# Swapping side chains on a minibinder for a BolA family regulator

The target was a BolA family transcriptional regulator from Gammaproteobacteria, possibly a single domain of it, and the binder was an 81-residue miniprotein. Every structure and binding effect here is a model prediction, and experiments might show something different.

Target sequence: MSIQQSINASLKESFNPTELIIKNQSHLHKNHDEYRENSHFSVTIVSKCFEGISRINRHKMVYNSLRALLKKNIHALKIKAMTPQEYS

Starting binder: QQDDDYDFWLKIYRVEGASGDDAEFFIYVYDNKNDKLKAEARVSRKNIKEASKEIAKEIGIDTDEMLEFLEEIFEDFLEWQ

Predicted complex (target, then binder):
Amino acid sequence: MSIQQSINASLKESFNPTELIIKNQSHLHKNHDEYRENSHFSVTIVSKCFEGISRINRHKMVYNSLRALLKKNIHALKIKAMTPQEYS
Amino acid sequence: QQDDDYDFWLKIYRVEGASGDDAEFFIYVYDNKNDKLKAEARVSRKNIKEASKEIAKEIGIDTDEMLEFLEEIFEDFLEWQ
């Protein structure tokens, strides 16, 4: 299972999102001395789970769902976490 | 009113080559509407309280909430290989 597939599975299980967009952006950082494939990801996630939740706590929730993956390979994670109402 | 619900997003980088007590990370905070950078810091054990205060001030959130978030990220980076 790829890192991106693992991110997708974890976020689906944790948040049952109405929208989930994951982009591998590692290629945008090729000029780093320690460039690695599958190291930079952008996540846009839309879920009812974020209703009534502060902006910083939404990031905490997503970060915690992915912390095992962040410890292994992921160098940078970009998170946009929204409710369905906010996404439209 | 609806735009106030998610007015920023975060990008967090691990600093390679440092581990344990010397671990560091970069955090970048962007305006969600225009993707302009609102705040940035290089966070370490030595400056985490000051960094949390500076970021919280720039994006208008509670300093203790920001500190708690940065501490949790920092603890995870201490366990990285």
């Amino acid at each position: 299972m790829s890192i991106q597939q693992s991110i997708n599975a974890s976020l689906k299980e944790s948040f049952n999102p109405t929208e989930l967009i994951i982009k591998n952006q590692s290629h945008l950082h090729k000029n780093h001395d320690e460039y690695r494939e599958n190291s930079h990801f952008s996540v846009t996630i839309v879920s009812k789970c974020f209703e009534g939740i502060s902006r910083i706590n939404r990031h905490k929730m997503v970060y915690n769902s992915l912390r095992a993956l962040l410890k292994k390979n992921i160098h940078a994670l970009k998170i946009k976490a929204m409710t369905p109402q906010e996404y439209s | 009113q609806q735009d106030d619900d998610y007015d920023f997003w975060l990008k967090i980088y691990r600093v390679e080559g440092a581990s344990g007590d010397d671990a560091e990370f970069f955090i970048y905070v962007y305006d969600n509407k225009n993707d302009k950078l609102k705040a940035e810091a290089r966070v370490s054990r030595k400056n985490i309280k000051e960094a949390s205060k500076e970021i919280a001030k720039e994006i208008g959130i509670d300093t203790d909430e920001m500190l708690e978030f940065l501490e949790e990220i920092f603890e995870d980076f201490l366990e990285w290989q």

The starting binder met the target with its first strand and second helix. On the strand, L10 made a backbone hydrogen bond with target I79, while F8 lay against target R55, I56 and H59. Just ahead of the strand, D7 formed a salt bridge with target R55. The helix placed F69 and I73 against target I56 and Y63, respectively, and its acidic side chains paired with target K60, R67 and K71.

Each mutant was made from, and compared with, the best design so far, called the parent. Residues belong to the binder unless labelled as the target's.

## 1. Y13→E

Y13→E produced tighter predicted binding than the starting design. Glutamate kept the tyrosine's contacts with target H75 and A76, so the ring seemed dispensable. Next door, R14 gained hydrogen bonds to the backbone of target L70 and I74, although D7 and F8 each lost some contact. The benefit may have come from the strand settling differently. This mutant became the parent.

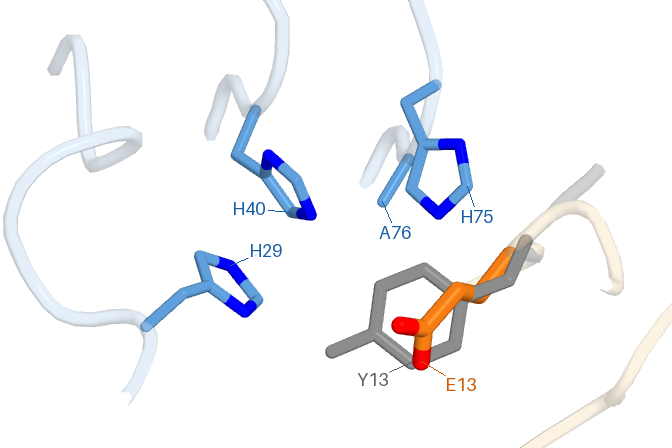
Y13→E beside target H29, H40, H75 and A76, with the old side chain gray, the new one orange and target residues blue. Only one of the repeated predictions is pictured each time, with dashes for its possible hydrogen bonds; the text goes by what most predictions agree on, which may be fewer bonds.

## 2. F8→E/L10→K/I12→V/F77→M

Once F8→E/L10→K/I12→V/F77→M was introduced, the binder became a far weaker predicted binder, with no reliable placement on the target. In the parent, F8, L10 and I12 had rested on target R55, H59 and Y63, respectively, and F77 on target L70 and I74. L10 and I12 also paired with the target's strand through their backbones. Putting charges into this greasy row plausibly disrupted it, though no one swap could be blamed. The parent stayed.

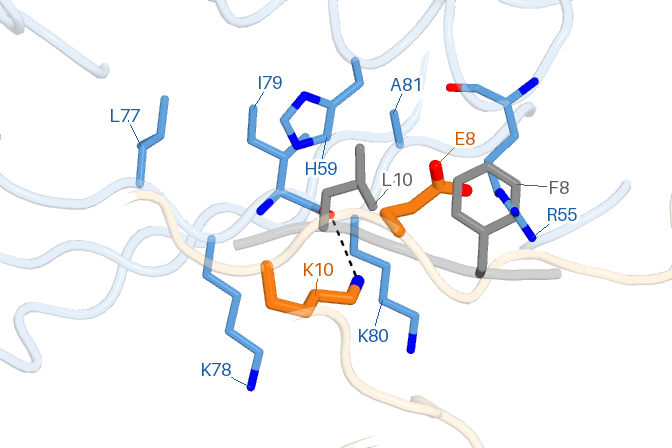
L10→K and F8→E near target R55, H59 and the stretch from L77 to A81.

## 3. R14→N/I73→S

R14→N/I73→S was worth a look because it impaired predicted binding. R14 had hydrogen-bonded to the backbone of target L70, I74 and H75, and I73 had leaned on target Y63. Neither replacement held a steady contact. Asparagine probably lacked arginine's reach, and serine offered little surface to an aromatic ring, so either could have contributed. Both were dropped.

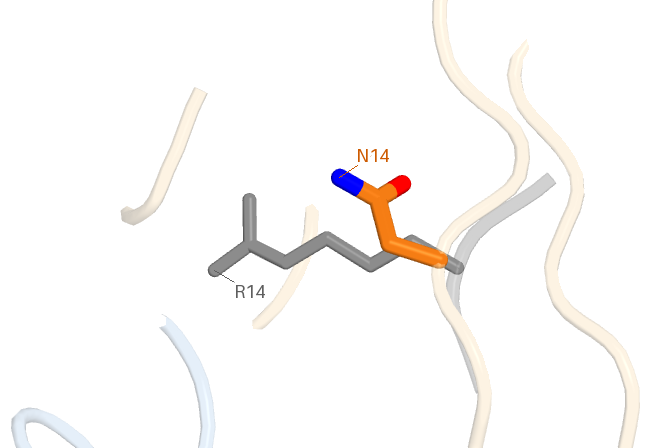
R14→N, with the old binder overlaid on the new pose and no target residue near enough to draw.

## 4. N32→E

The N32→E form of the binder was predicted to grip the target more tightly. The loop asparagine had only grazed target K80, whereas glutamate formed a salt bridge with target R55. A longer, negative side chain suited this basic patch, and the new pairing likely helped offset the loss of E72's bridge to target K60. The swap was carried forward.

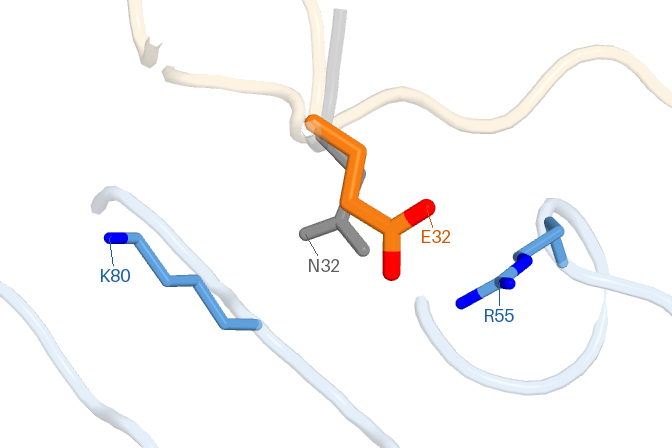
N32→E with target R55 and K80.

## 5. D35→Y/D76→W

D35→Y/D76→W was expected to weaken binding greatly. D35 had formed salt bridges with target K78 and K80, and D76 with target R67. Tyrosine hardly reached target K78, while tryptophan spread across target Y63, N64 and R67. Aromatic bulk apparently could not replace the charge pairing, although the two swaps were not separated. The parent was kept.

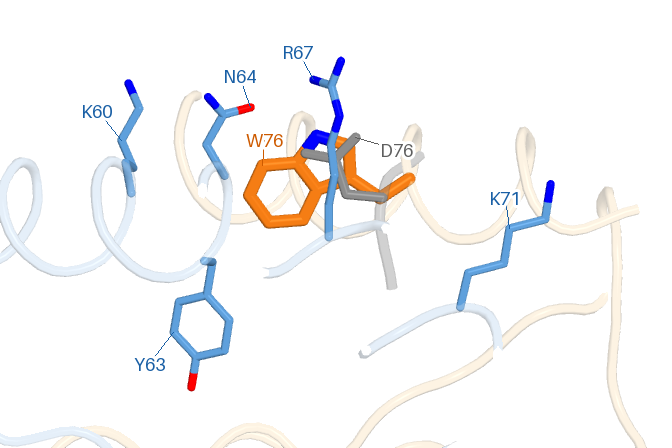
D76→W among target K60, Y63, N64, R67 and K71.

## 6. D5→E/A41→V

The model said D5→E/A41→V strengthened the interface. D5 had just brushed target S54 and R55. Glutamate, one carbon longer, settled against both and hydrogen-bonded to the backbone of target R55 and I56. Position 41, on the third strand, made no steady target contact in either form. Extra reach was the more visible explanation, but valine might have helped the fold. Both swaps entered the parent.

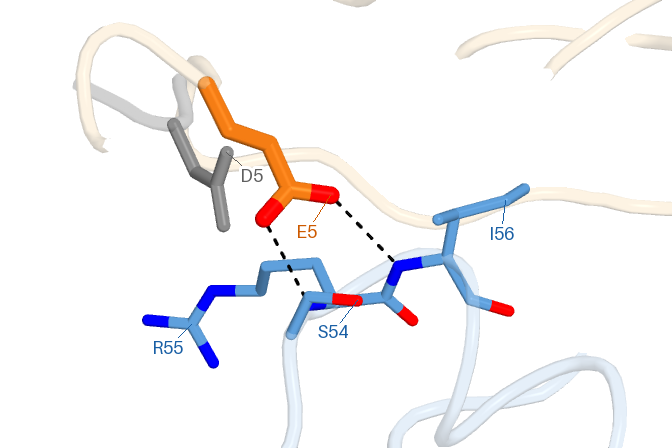
D5→E next to target S54, R55 and I56.

## 7. K11→E/R14→K/E16→P/W80→A

K11→E/R14→K/E16→P/W80→A gave predicted binding roughly equivalent to the parent's. E11 kept the contacts with target L77 and K78 and added a hydrogen bond to target H40. K14 held on to target H75 and bonded to the backbone of target L70 and I74. Meanwhile, proline largely gave up target H75, and alanine lost most of tryptophan's hold on target K71 and K72. Gains and losses may have cancelled, and none of the swaps was kept.

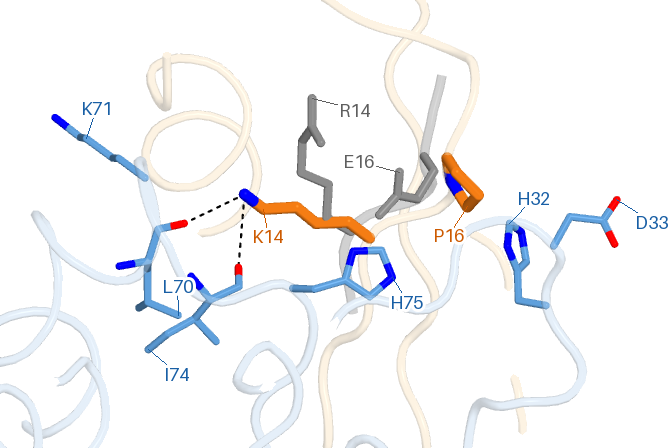
R14→K and E16→P near target H32, D33, L70, K71, I74 and H75.

## 8. E72→L

With E72→L introduced, the design was predicted to bind neither more tightly nor more weakly. E72 had no steady partner in this parent. Leucine reached target Y63, but D76 lost its packing against target R67. An added hydrophobic contact brought no evident net benefit, and the parent stood.

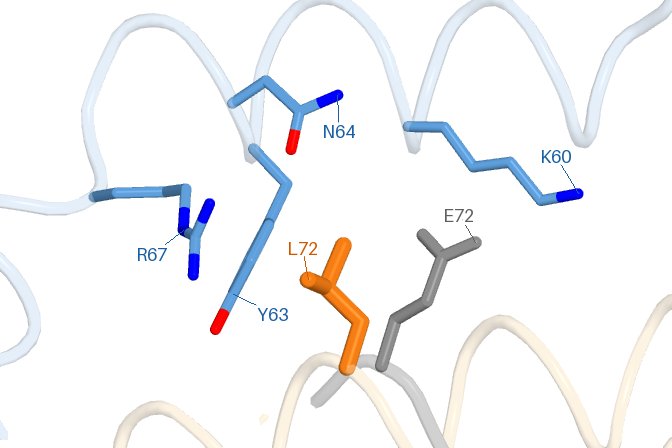
E72→L facing target K60, Y63, N64 and R67.

## 9. Q2→F

Q2→F was instructive because it left predicted binding essentially unmoved. Glutamine had made no lasting contact, while phenylalanine lay across target G52, I53 and S54. So near the binder's probably mobile terminus, the cost of ordering the chain may have offset the new packing. The swap was not adopted here.

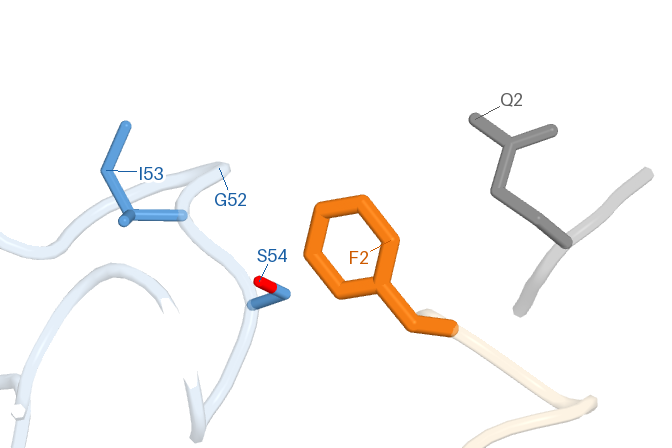
Q2→F by target G52, I53 and S54, with the old binder overlaid on the new pose.

## 10. E13→A/M66→H/E68→V/I73→M

The E13→A/M66→H/E68→V/I73→M form gripped the target far less tightly in the model, and its pose shifted. Position 13 left target A76 for target Y35. H66 pressed against target I56, which methionine had only skimmed, M73 stayed on target Y63, and position 68 remained without a steady partner. Along the strand, F8 lost target R55, and W9 exchanged target K80 and M82 for target K78. This suggested a displaced strand, but did not reveal which swap moved it. The mutant was discarded.

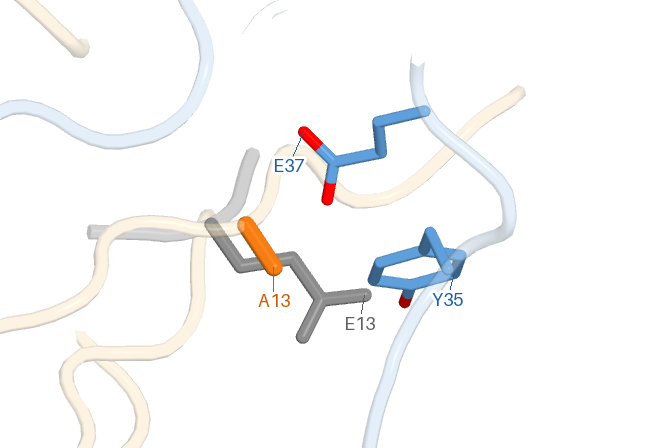
E13→A near target Y35 and E37, with the old binder overlaid on the new pose.

## 11. F77→L

F77→L was expected to leave binding about as it was. In this parent, phenylalanine only glanced off target Y63. Leucine had no steady target contact, and W80 lost touch with target K72. The ring evidently contributed little that a smaller hydrophobe could not. The parent was unchanged.

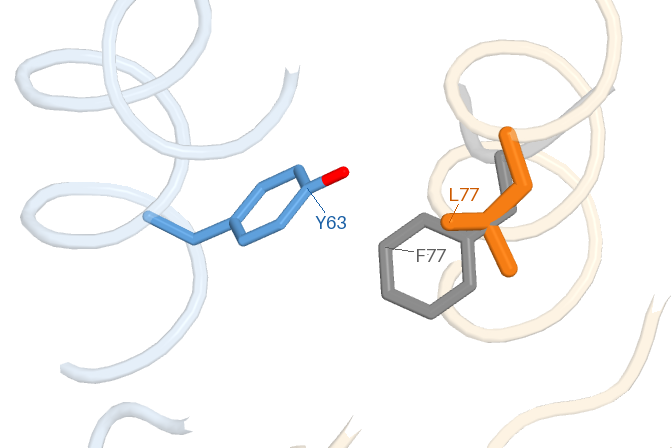
F77→L with target Y63.

## 12. F26→Y

According to the model, F26→Y left the interface intact, with about the same strength. Neither ring on the second strand engaged the target steadily, so the added hydroxyl seemingly had nothing useful to bond with there. The parent kept F26.

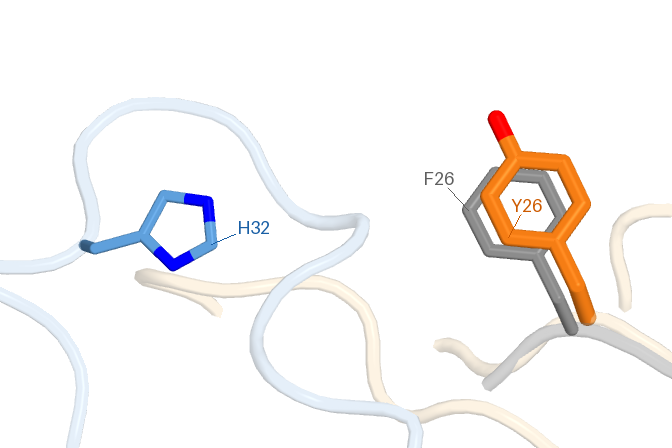
F26→Y with target H32.

## 13. L10→V/E13→W/E16→Q/E72→N

L10→V/E13→W/E16→Q/E72→N produced much looser predicted binding than the parent, in a shifted pose. L10 had sat on target H59 and paired with the backbone of target I79, but valine merely brushed target L77. Position 13 moved from target A76 to target E34, position 16 let go of target H75, and position 72 still had no steady partner. A shorter side chain at 10 or a bulky one at 13 could have unseated the strand. All were dropped.

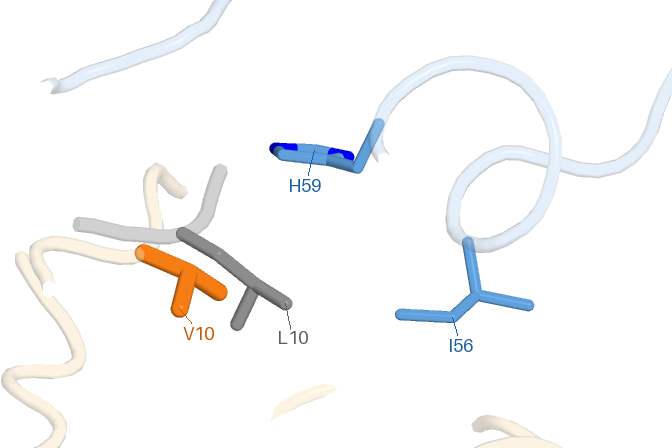
L10→V near target I56 and H59.

## 14. W9→S/R14→K/G20→K/F69→R

Once W9→S/R14→K/G20→K/F69→R was introduced, the design became a tighter predicted binder. Serine touched target K78 and K80, where tryptophan had covered target K80 and M82. E32 gained contact with both lysines as D35 lost its bridges to them, perhaps because removing the ring made room. K14 added hydrogen bonds to the backbone of target L70 and K71. R69 kept phenylalanine's contacts with target I56 and K60, presumably through its aliphatic stem, and position 20 stayed clear of the target. Credit could not be divided, and the whole set passed into the parent.

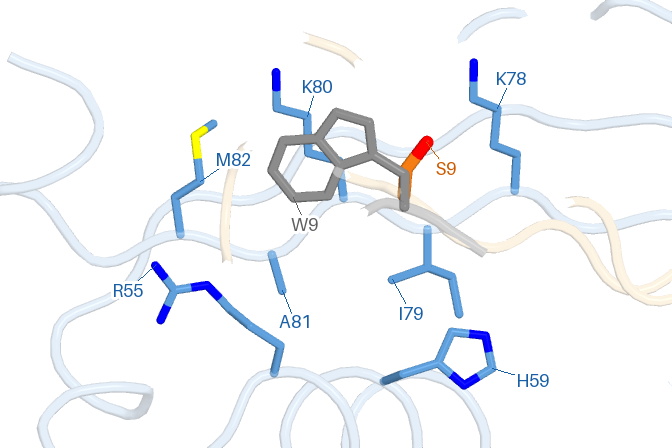
W9→S with target R55, H59 and the stretch from K78 to M82.

## 15. E5→N/K11→R/E72→R/D76→H

E5→N/K11→R/E72→R/D76→H merited a look because it severely impaired predicted binding, leaving no dependable model of the complex. In this parent, E5, E72 and D76 formed salt bridges with target R55, K60 and R67, respectively, and K11 lay along target L77 and K78. Removing those acids and adding positive charge opposite a basic surface was the likely problem, though no swap was isolated. The parent stayed.

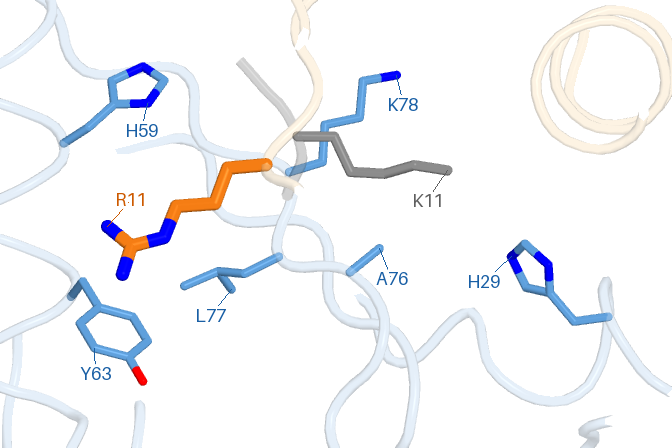
K11→R among target H29, H59, Y63, A76, L77 and K78.

## 16. Q2→F/Y6→K/F8→Y/N34→T

The Q2→F/Y6→K/F8→Y/N34→T form was computed to grip the target more tightly. Y8 kept the ring against target R55 and added a hydrogen bond to the backbone of target I56, which phenylalanine's side chain cannot make. F2 again covered target G52, I53 and S54. K6 gave up tyrosine's contact with target E86 and only grazed target R55, while position 34 had no steady contact. Since Q2→F alone had been neutral in an earlier parent, the hydroxyl was an attractive but unproven explanation. These swaps were kept.

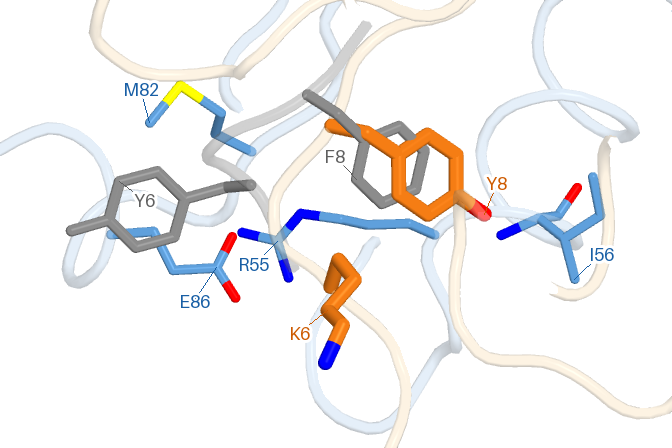
F8→Y and Y6→K near target R55, I56, M82 and E86.

## The resulting design

Mutant 16 was the best overall, carrying the swaps from mutants 1, 4, 6, 14 and 16. It was predicted to bind far better than the starting design, with a confidently modelled interface.

Final binder: QFDDEKDYSLKIEKVEGASKDDAEFFIYVYDEKTDKLKAEVRVSRKNIKEASKEIAKEIGIDTDEMLERLEEIFEDFLEWQ

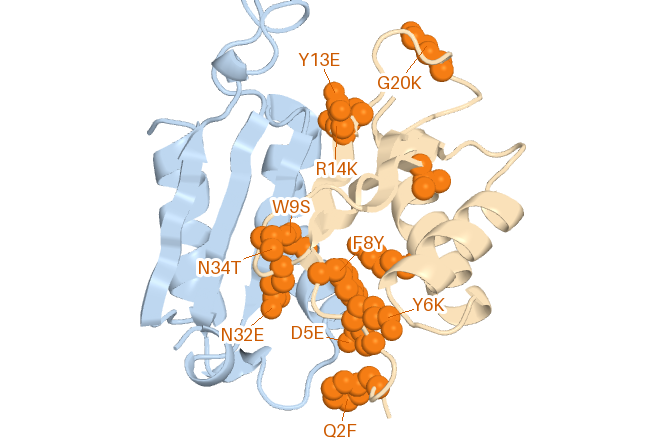
The whole final complex, with the target pale blue, the binder pale orange and side chains that differ from the start as orange spheres.

## What the target wants

The predictions favored a binder strand whose backbone paired with target I79, L77 and H75 through positions 10, 12 and 14. Leucine at 10 and isoleucine at 12 covered target H59 and Y63, with I73 also on that tyrosine. Position 8 suited an aromatic ring against target R55, position 13 did better with glutamate than tyrosine, and position 14 suited a long, basic side chain able to reach the target's backbone.

Around that core, the predictions favored acids facing the target's basic residues: E5, D7 and E32 near target R55, D35 near target K78 and K80, and D76 near target R67. The clearest single-swap case was N32→E. Large aromatics were not required at 9, 69 or 77, and extra hydrophobic contact at 2 or 72 did little alone.

The changes to avoid, all inferred from combined swaps, were charging or shrinking the strand's hydrophobic row, shortening positions 14 and 73 together, and stripping away several of the acids that paired with the target's lysines and arginines.